The target is the HTH-type transcriptional regulator Xre, from Clostridia.

Target sequence: MVDFGNTLKTLRLYNKMTQAQLAQKLGLTKSVISAYENGLRLPSYDILIHIAKIFKVTTDYLLNVETPNNIDLSGLSAAEKEALLKLIQAMKQKRLCNSEEHY

Starting antibody Fv, with VH and VL each numbered sequentially: VH: QVQLVQSGAEVKKPGASVKVSCKASGYTFTKSIFVWVRQAPGQGLEWMGDLSVKFNKVFYSENFKGRVTMTRDTSTSTVYMELSSLRSEDTAVYYCARFNLSIEAIDHWGQGTLVTVSS VL: DIQMTQSPSSLSASVGDRVTITCQASQDIDNYLSWYQQKPGKAPKLLIYYADSLADGVPSRFSGSGSGQDYTLTISSLQPEDFATYYCLQNYGTQWTFGQGTKLEIK

All structures and binding outcomes here come from computed predictions, and none has been measured.

The first step is VH F99W, and the predicted verdict is reduced binding. Neither ring makes a steady target contact from this CDR-H3 position. Nearby contacts shift, however: VH D50 loses its packing against target K16, and VH F55 leaves target L11, with some gains elsewhere. The larger tryptophan may disturb its neighbours, and the starting design remains the template.

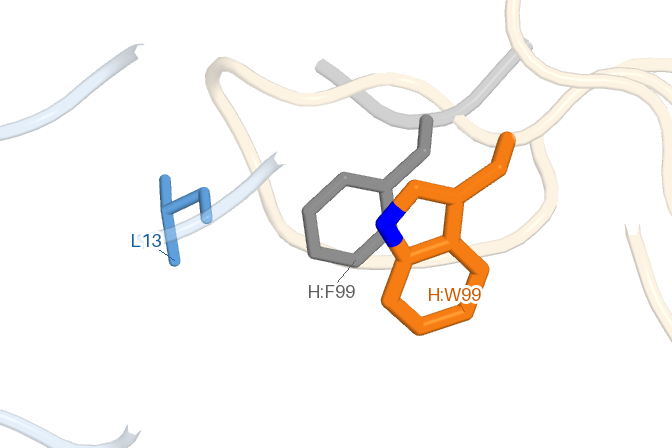
VH F99W near target L13, with the old side chain gray, the new one orange and target residues blue. Here and below, any dashes link polar atoms that lie close in one sampled model; only those that persist from model to model count as bonds in the text.

The VH S52A variant shows better predicted binding. Serine and alanine both rest against target Y14 from CDR-H2, and VH I33 now reaches target L13, although VH K54 slips off target Y61. Removing the hydroxyl leaves a small nonpolar side chain, which plausibly suits the aromatic ring better. This variant becomes the template.

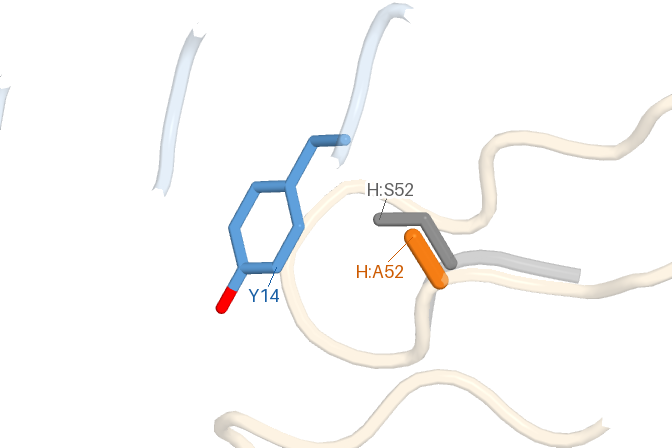
VH S52A beside target Y14.

With VH D50T, affinity for the target will probably fall sharply. The CDR-H2 aspartate lies against target K16 and forms a salt bridge with it. Threonine has no charge to offer, and the antibody adopts a different pose in which T50 only grazes target L40. The salt bridge appears to anchor the whole arrangement, so D50 stays.

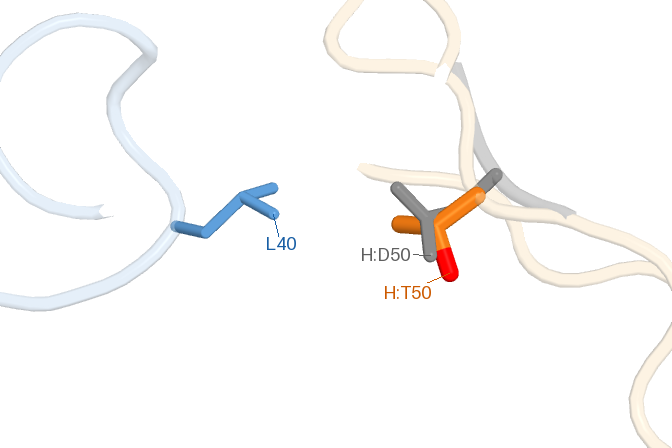
VH D50T and target L40, with the old binder superimposed on the new pose.

Predicted affinity following VH S102K and VL G93S turns out about the same. VH position 102, in CDR-H3, hydrogen-bonds to target K9 through its backbone, which lysine does just as serine did. In CDR-L3, glycine brushes target K16 and T18, while serine makes no steady contact. The pair is not adopted.

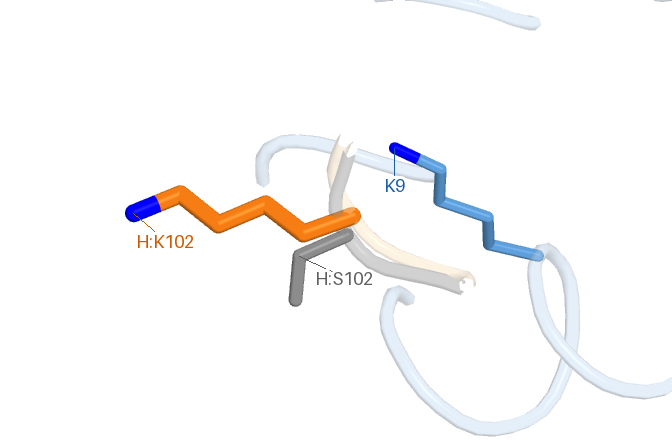
VH S102K beside target K9.

VH S102K alone is likely a wash. The backbone bond to target K9 persists, and the longer, charged side chain adds no contact. A main-chain interaction often tolerates quite different side chains, as it seems to here. The template is unchanged.

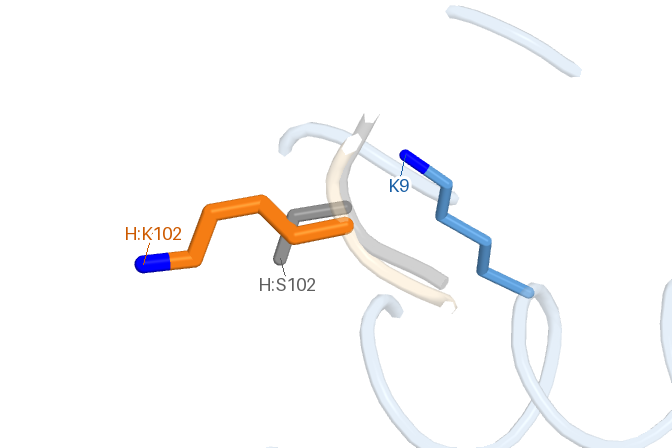
The single mutation VH S102K, with target K9.

For VH L101F with VH S102K, the modelled outcome is a loss of binding. In CDR-H3, leucine covers target T10 and L13, and phenylalanine extends that reach to Y14. K102 keeps its bond, but the backbone of VH K31 loses its hydrogen bond to target Y14. Since S102K alone is neutral, the phenylalanine is the likely cause in this template, despite touching more of the target. Neither mutation is kept.

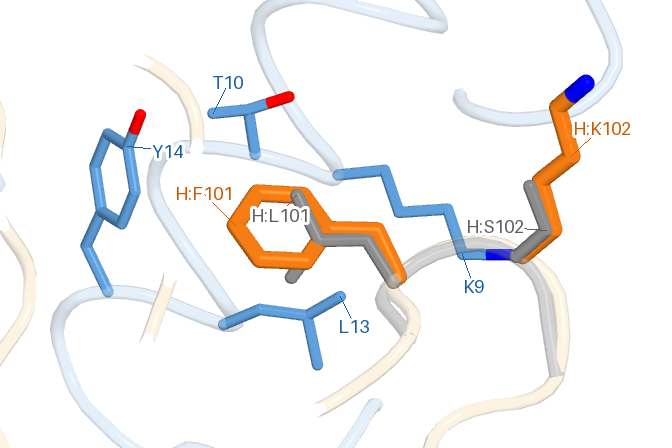
VH L101F and S102K with target K9, T10, L13 and Y14, the old binder overlaid on the new pose.

The predicted verdict on VH S102K, VH D107A and VL G93S together is improved binding. K102 retains the bond to target K9, and S93 only skims target K16. Because those two mutations were neutral as a pair, the comparison points to D107A, at least in their company. Neither aspartate nor alanine at this CDR-H3 position steadily touches the target, so the contacts do not explain the gain. All three enter the template.

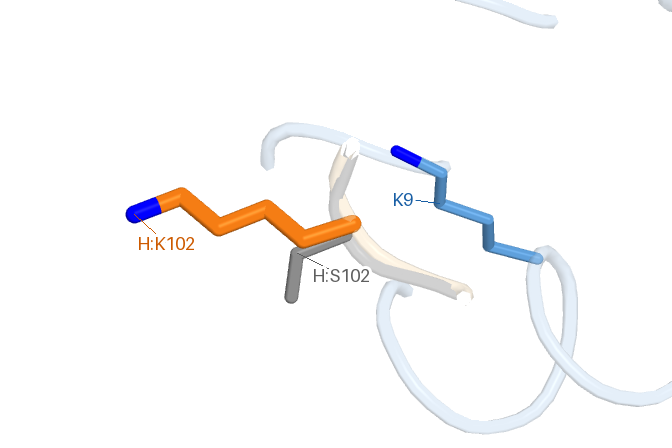
VH S102K, one of this step's mutations, next to target K9.

The VH T30N variant shows essentially unchanged binding in the prediction. Both small polar residues sit in CDR-H1 at the fringe of target Y14. VH K57 gains packing with target N15 while VH F55 loses it with target Y61. The position looks peripheral, and the template keeps threonine.

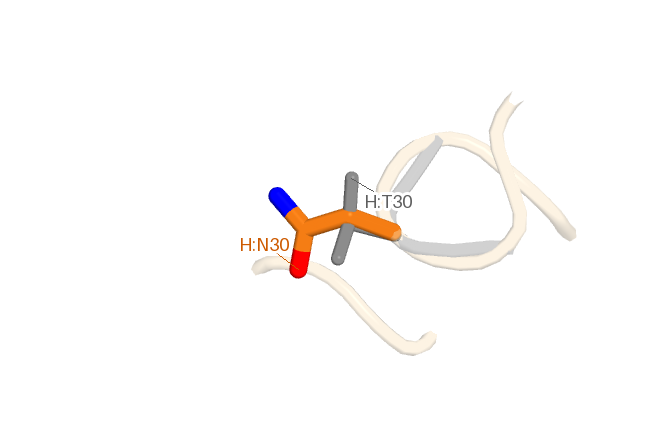
VH T30N, with the old binder overlaid on the new pose and no target residue close enough to draw.

Given VH S32K, VH D50F and VL Y50F, affinity will probably drop steeply. No reliable pose emerges, so there are no new contacts to read. In the template, VH S32 has no steady contact, VH D50 pairs with target K16, and VL Y50 hydrogen-bonds to target K30. The phenylalanines remove both the carboxylate and the hydroxyl. Losing D50 could suffice, judging by D50T, but the effects cannot be separated. The variant is dropped.

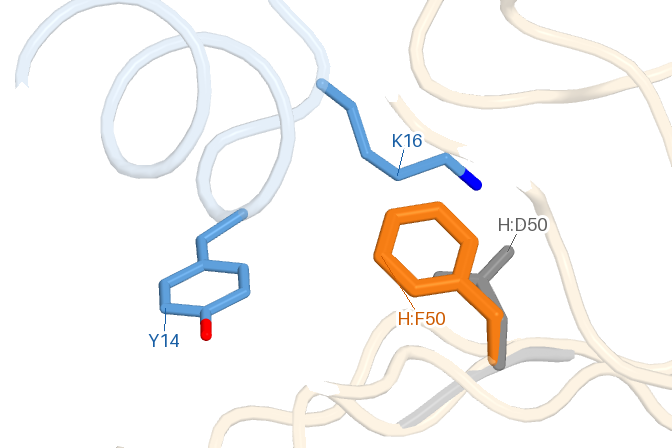
VH D50F with target Y14 and K16, the variant placed on the earlier design's pose.

Computed affinity following VH A52E and VH F59S turns out far lower, and the complex cannot be placed with confidence. A52 fits against target Y14, where glutamate would introduce both bulk and charge. F59, also in CDR-H2, lies across target N15 and K16, a surface that serine is probably too small to cover. Either mutation could be responsible, and neither is carried forward.

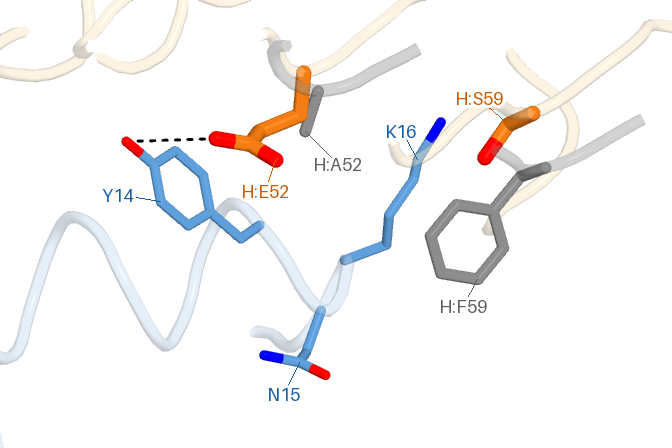
VH F59S and A52E with target Y14, N15 and K16.

VH D50S with VL Y92F is likely a major setback, again without a dependable pose. Serine cannot form the salt bridge to target K16. In CDR-L3, phenylalanine preserves the ring that Y92 sets against target T18 and removes only the hydroxyl. The earlier D50T result makes D50S the stronger suspect, though Y92F is not tested alone. The template stands.

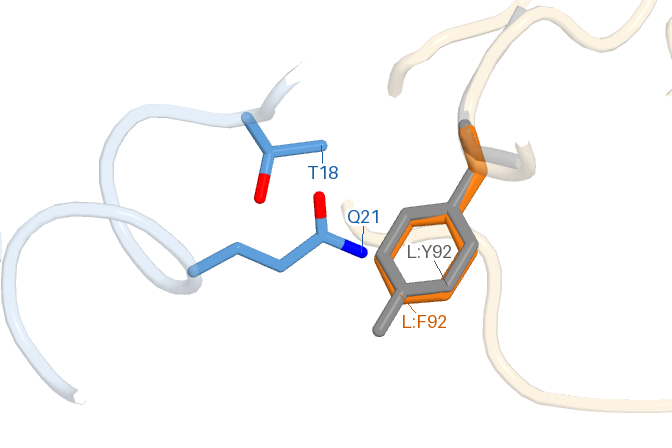
VL Y92F with target T18 and Q21, the variant superimposed on the earlier design's pose.

The predicted outcome of VH F99L with VH L101F is no real change. In the current template, both F99 and L101 touch target L13. Leucine at 99 gives up that contact, while phenylalanine at 101 spreads over target T10, L13 and Y14 and makes a backbone hydrogen bond to K9. Gain and loss may offset each other, and the pair is left out.

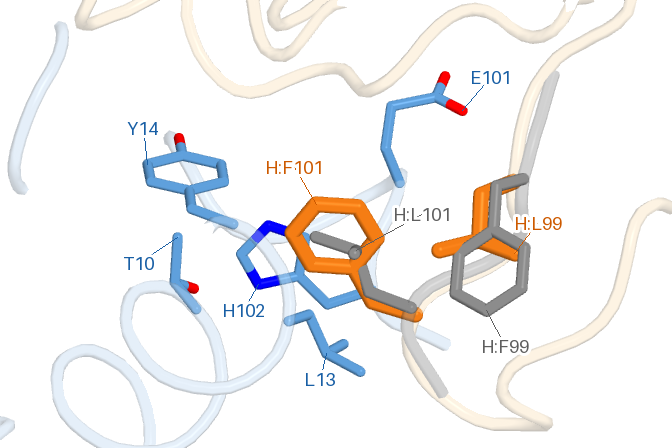
VH L101F and F99L with target T10, L13, Y14, E101 and H102, the old binder overlaid on the new pose.

For VH L101F with VH I103T, the computed verdict is roughly unchanged binding. F101 makes the same broad contacts, but as its backbone bonds to target K9, VH K102 loses its own bond there. VH position 103 has no steady contact as either isoleucine or threonine. None of the F101 combinations has beaten its template, so leucine stays, as does I103.

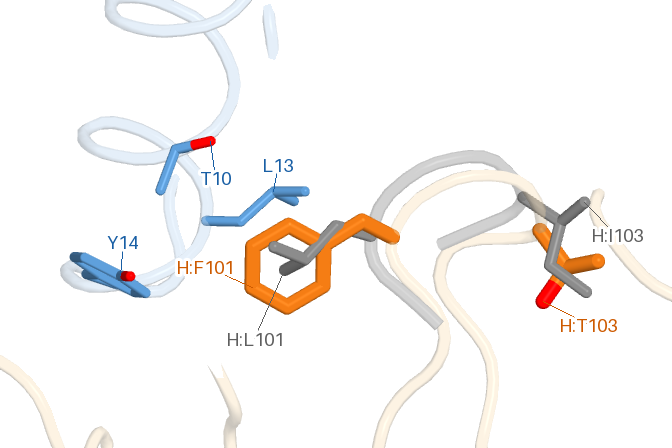
VH L101F and I103T with target T10, L13 and Y14.

The variant carrying VH Y27H and VH K54E shows better predicted binding. In CDR-H2, K54 simply rests on target Y14, whereas E54 lies against both Y14 and Y61 and hydrogen-bonds to each. A carboxylate is a good acceptor for tyrosine hydroxyls. VH K31 also trades its backbone bond to target Y14 for a bond to Y61, and VH F55 leaves target L11. Position 27, in CDR-H1, has no steady contact before or after. The contacts suggest K54E matters more, but no variant isolates it. Both join the template.

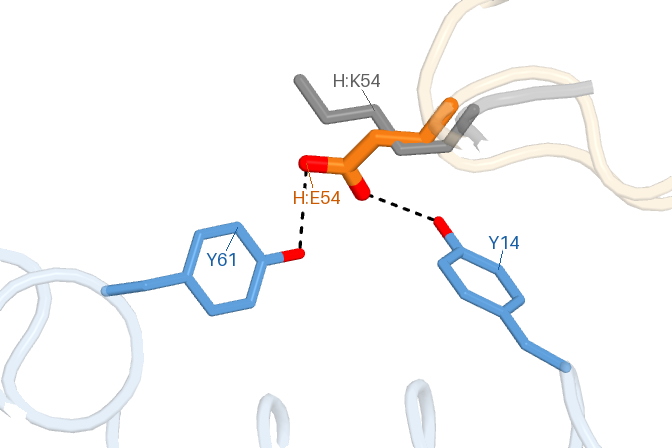
VH K54E with target Y14 and Y61.

With VL T94I, affinity will probably stay put. Threonine and isoleucine both lie against target K16 from CDR-L3 and hydrogen-bond to it through the backbone. Both are beta-branched, and the threonine hydroxyl appears dispensable. The template retains T94.

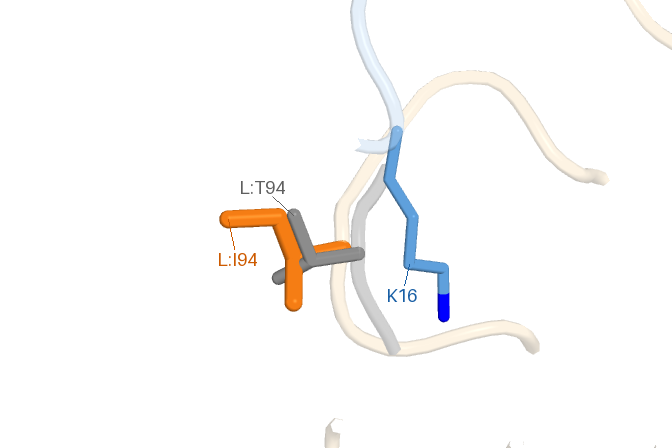
VL T94I beside target K16.

Modelled affinity following VH D50W, VH K102Y and VL D30K turns out far lower, with no trustworthy pose. Tryptophan removes the charge partner of target K16. VL D30K, in CDR-L1, replaces the salt bridge to target K30 with a potential repulsion between lysines. Tyrosine at VH 102 could in principle keep the backbone bond to target K9. The individual effects are unresolved, and the variant is discarded.

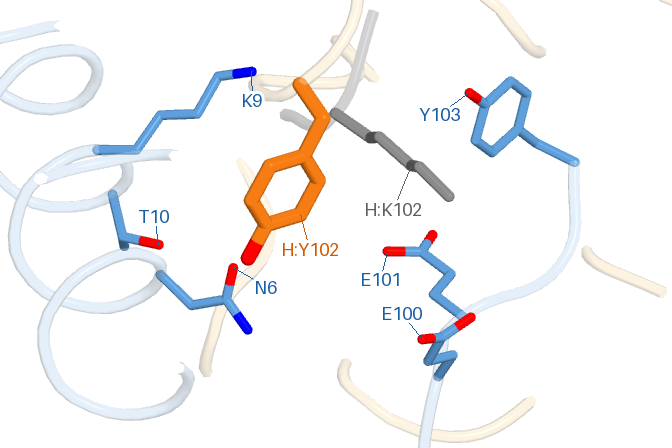
VH K102Y with target N6, K9, T10, E100, E101 and Y103, the variant placed on the earlier design's pose.

The best design overall carries VH Y27H, S52A, K54E, S102K and D107A, plus VL G93S. It is predicted to bind far better than the starting antibody, with a confidently modelled interface.

Final sequence: VH: QVQLVQSGAEVKKPGASVKVSCKASGHTFTKSIFVWVRQAPGQGLEWMGDLAVEFNKVFYSENFKGRVTMTRDTSTSTVYMELSSLRSEDTAVYYCARFNLKIEAIAHWGQGTLVTVSS VL: DIQMTQSPSSLSASVGDRVTITCQASQDIDNYLSWYQQKPGKAPKLLIYYADSLADGVPSRFSGSGSGQDYTLTISSLQPEDFATYYCLQNYSTQWTFGQGTKLEIK

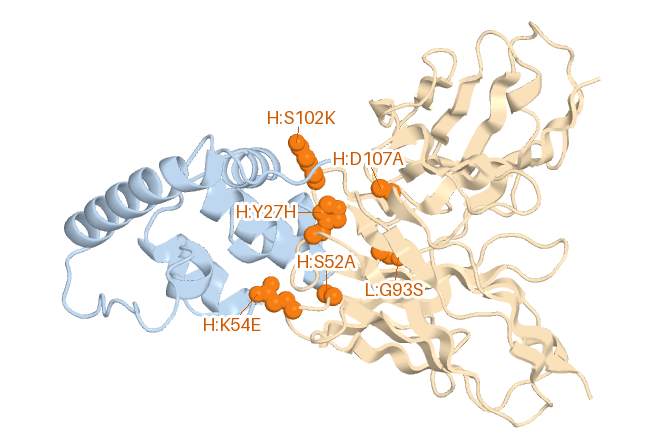
The final complex, with the target pale blue, the binder pale orange and side chains that differ from the start shown as orange spheres.

Above all, the predictions favor aspartate at VH 50 opposite target K16, with VH F59, VL T94 and VL W96 surrounding that lysine. Every variant lacking D50 fares far worse, although only D50T tests the loss alone. Other acidic residues meet the target's basic ones: VH E104 pairs with K9 and R12, despite lying near target E37, and VL D30 pairs with K30.

Around target L13, Y14 and Y61, the predictions favor a small nonpolar residue at VH 52 and probably a hydrogen-bond acceptor such as glutamate at VH 54. VH I33, F55, F99 and L101 supply the hydrophobic packing there, while VL Y32 and Y92 cover target T18. Alanine at VH 107 appears helpful in the combination tested, for reasons the contacts do not reveal. VH 102 and VL 94 hydrogen-bond through their backbones and allow some variation, as does the peripheral VH 30.

The predictions argue against removing the charge at VH 50, enlarging VH 99 to tryptophan, or combining a bulky acid at VH 52 with loss of the ring at VH 59. They also give no reason to enlarge VH 101, where extra contact with the target brings no predicted gain.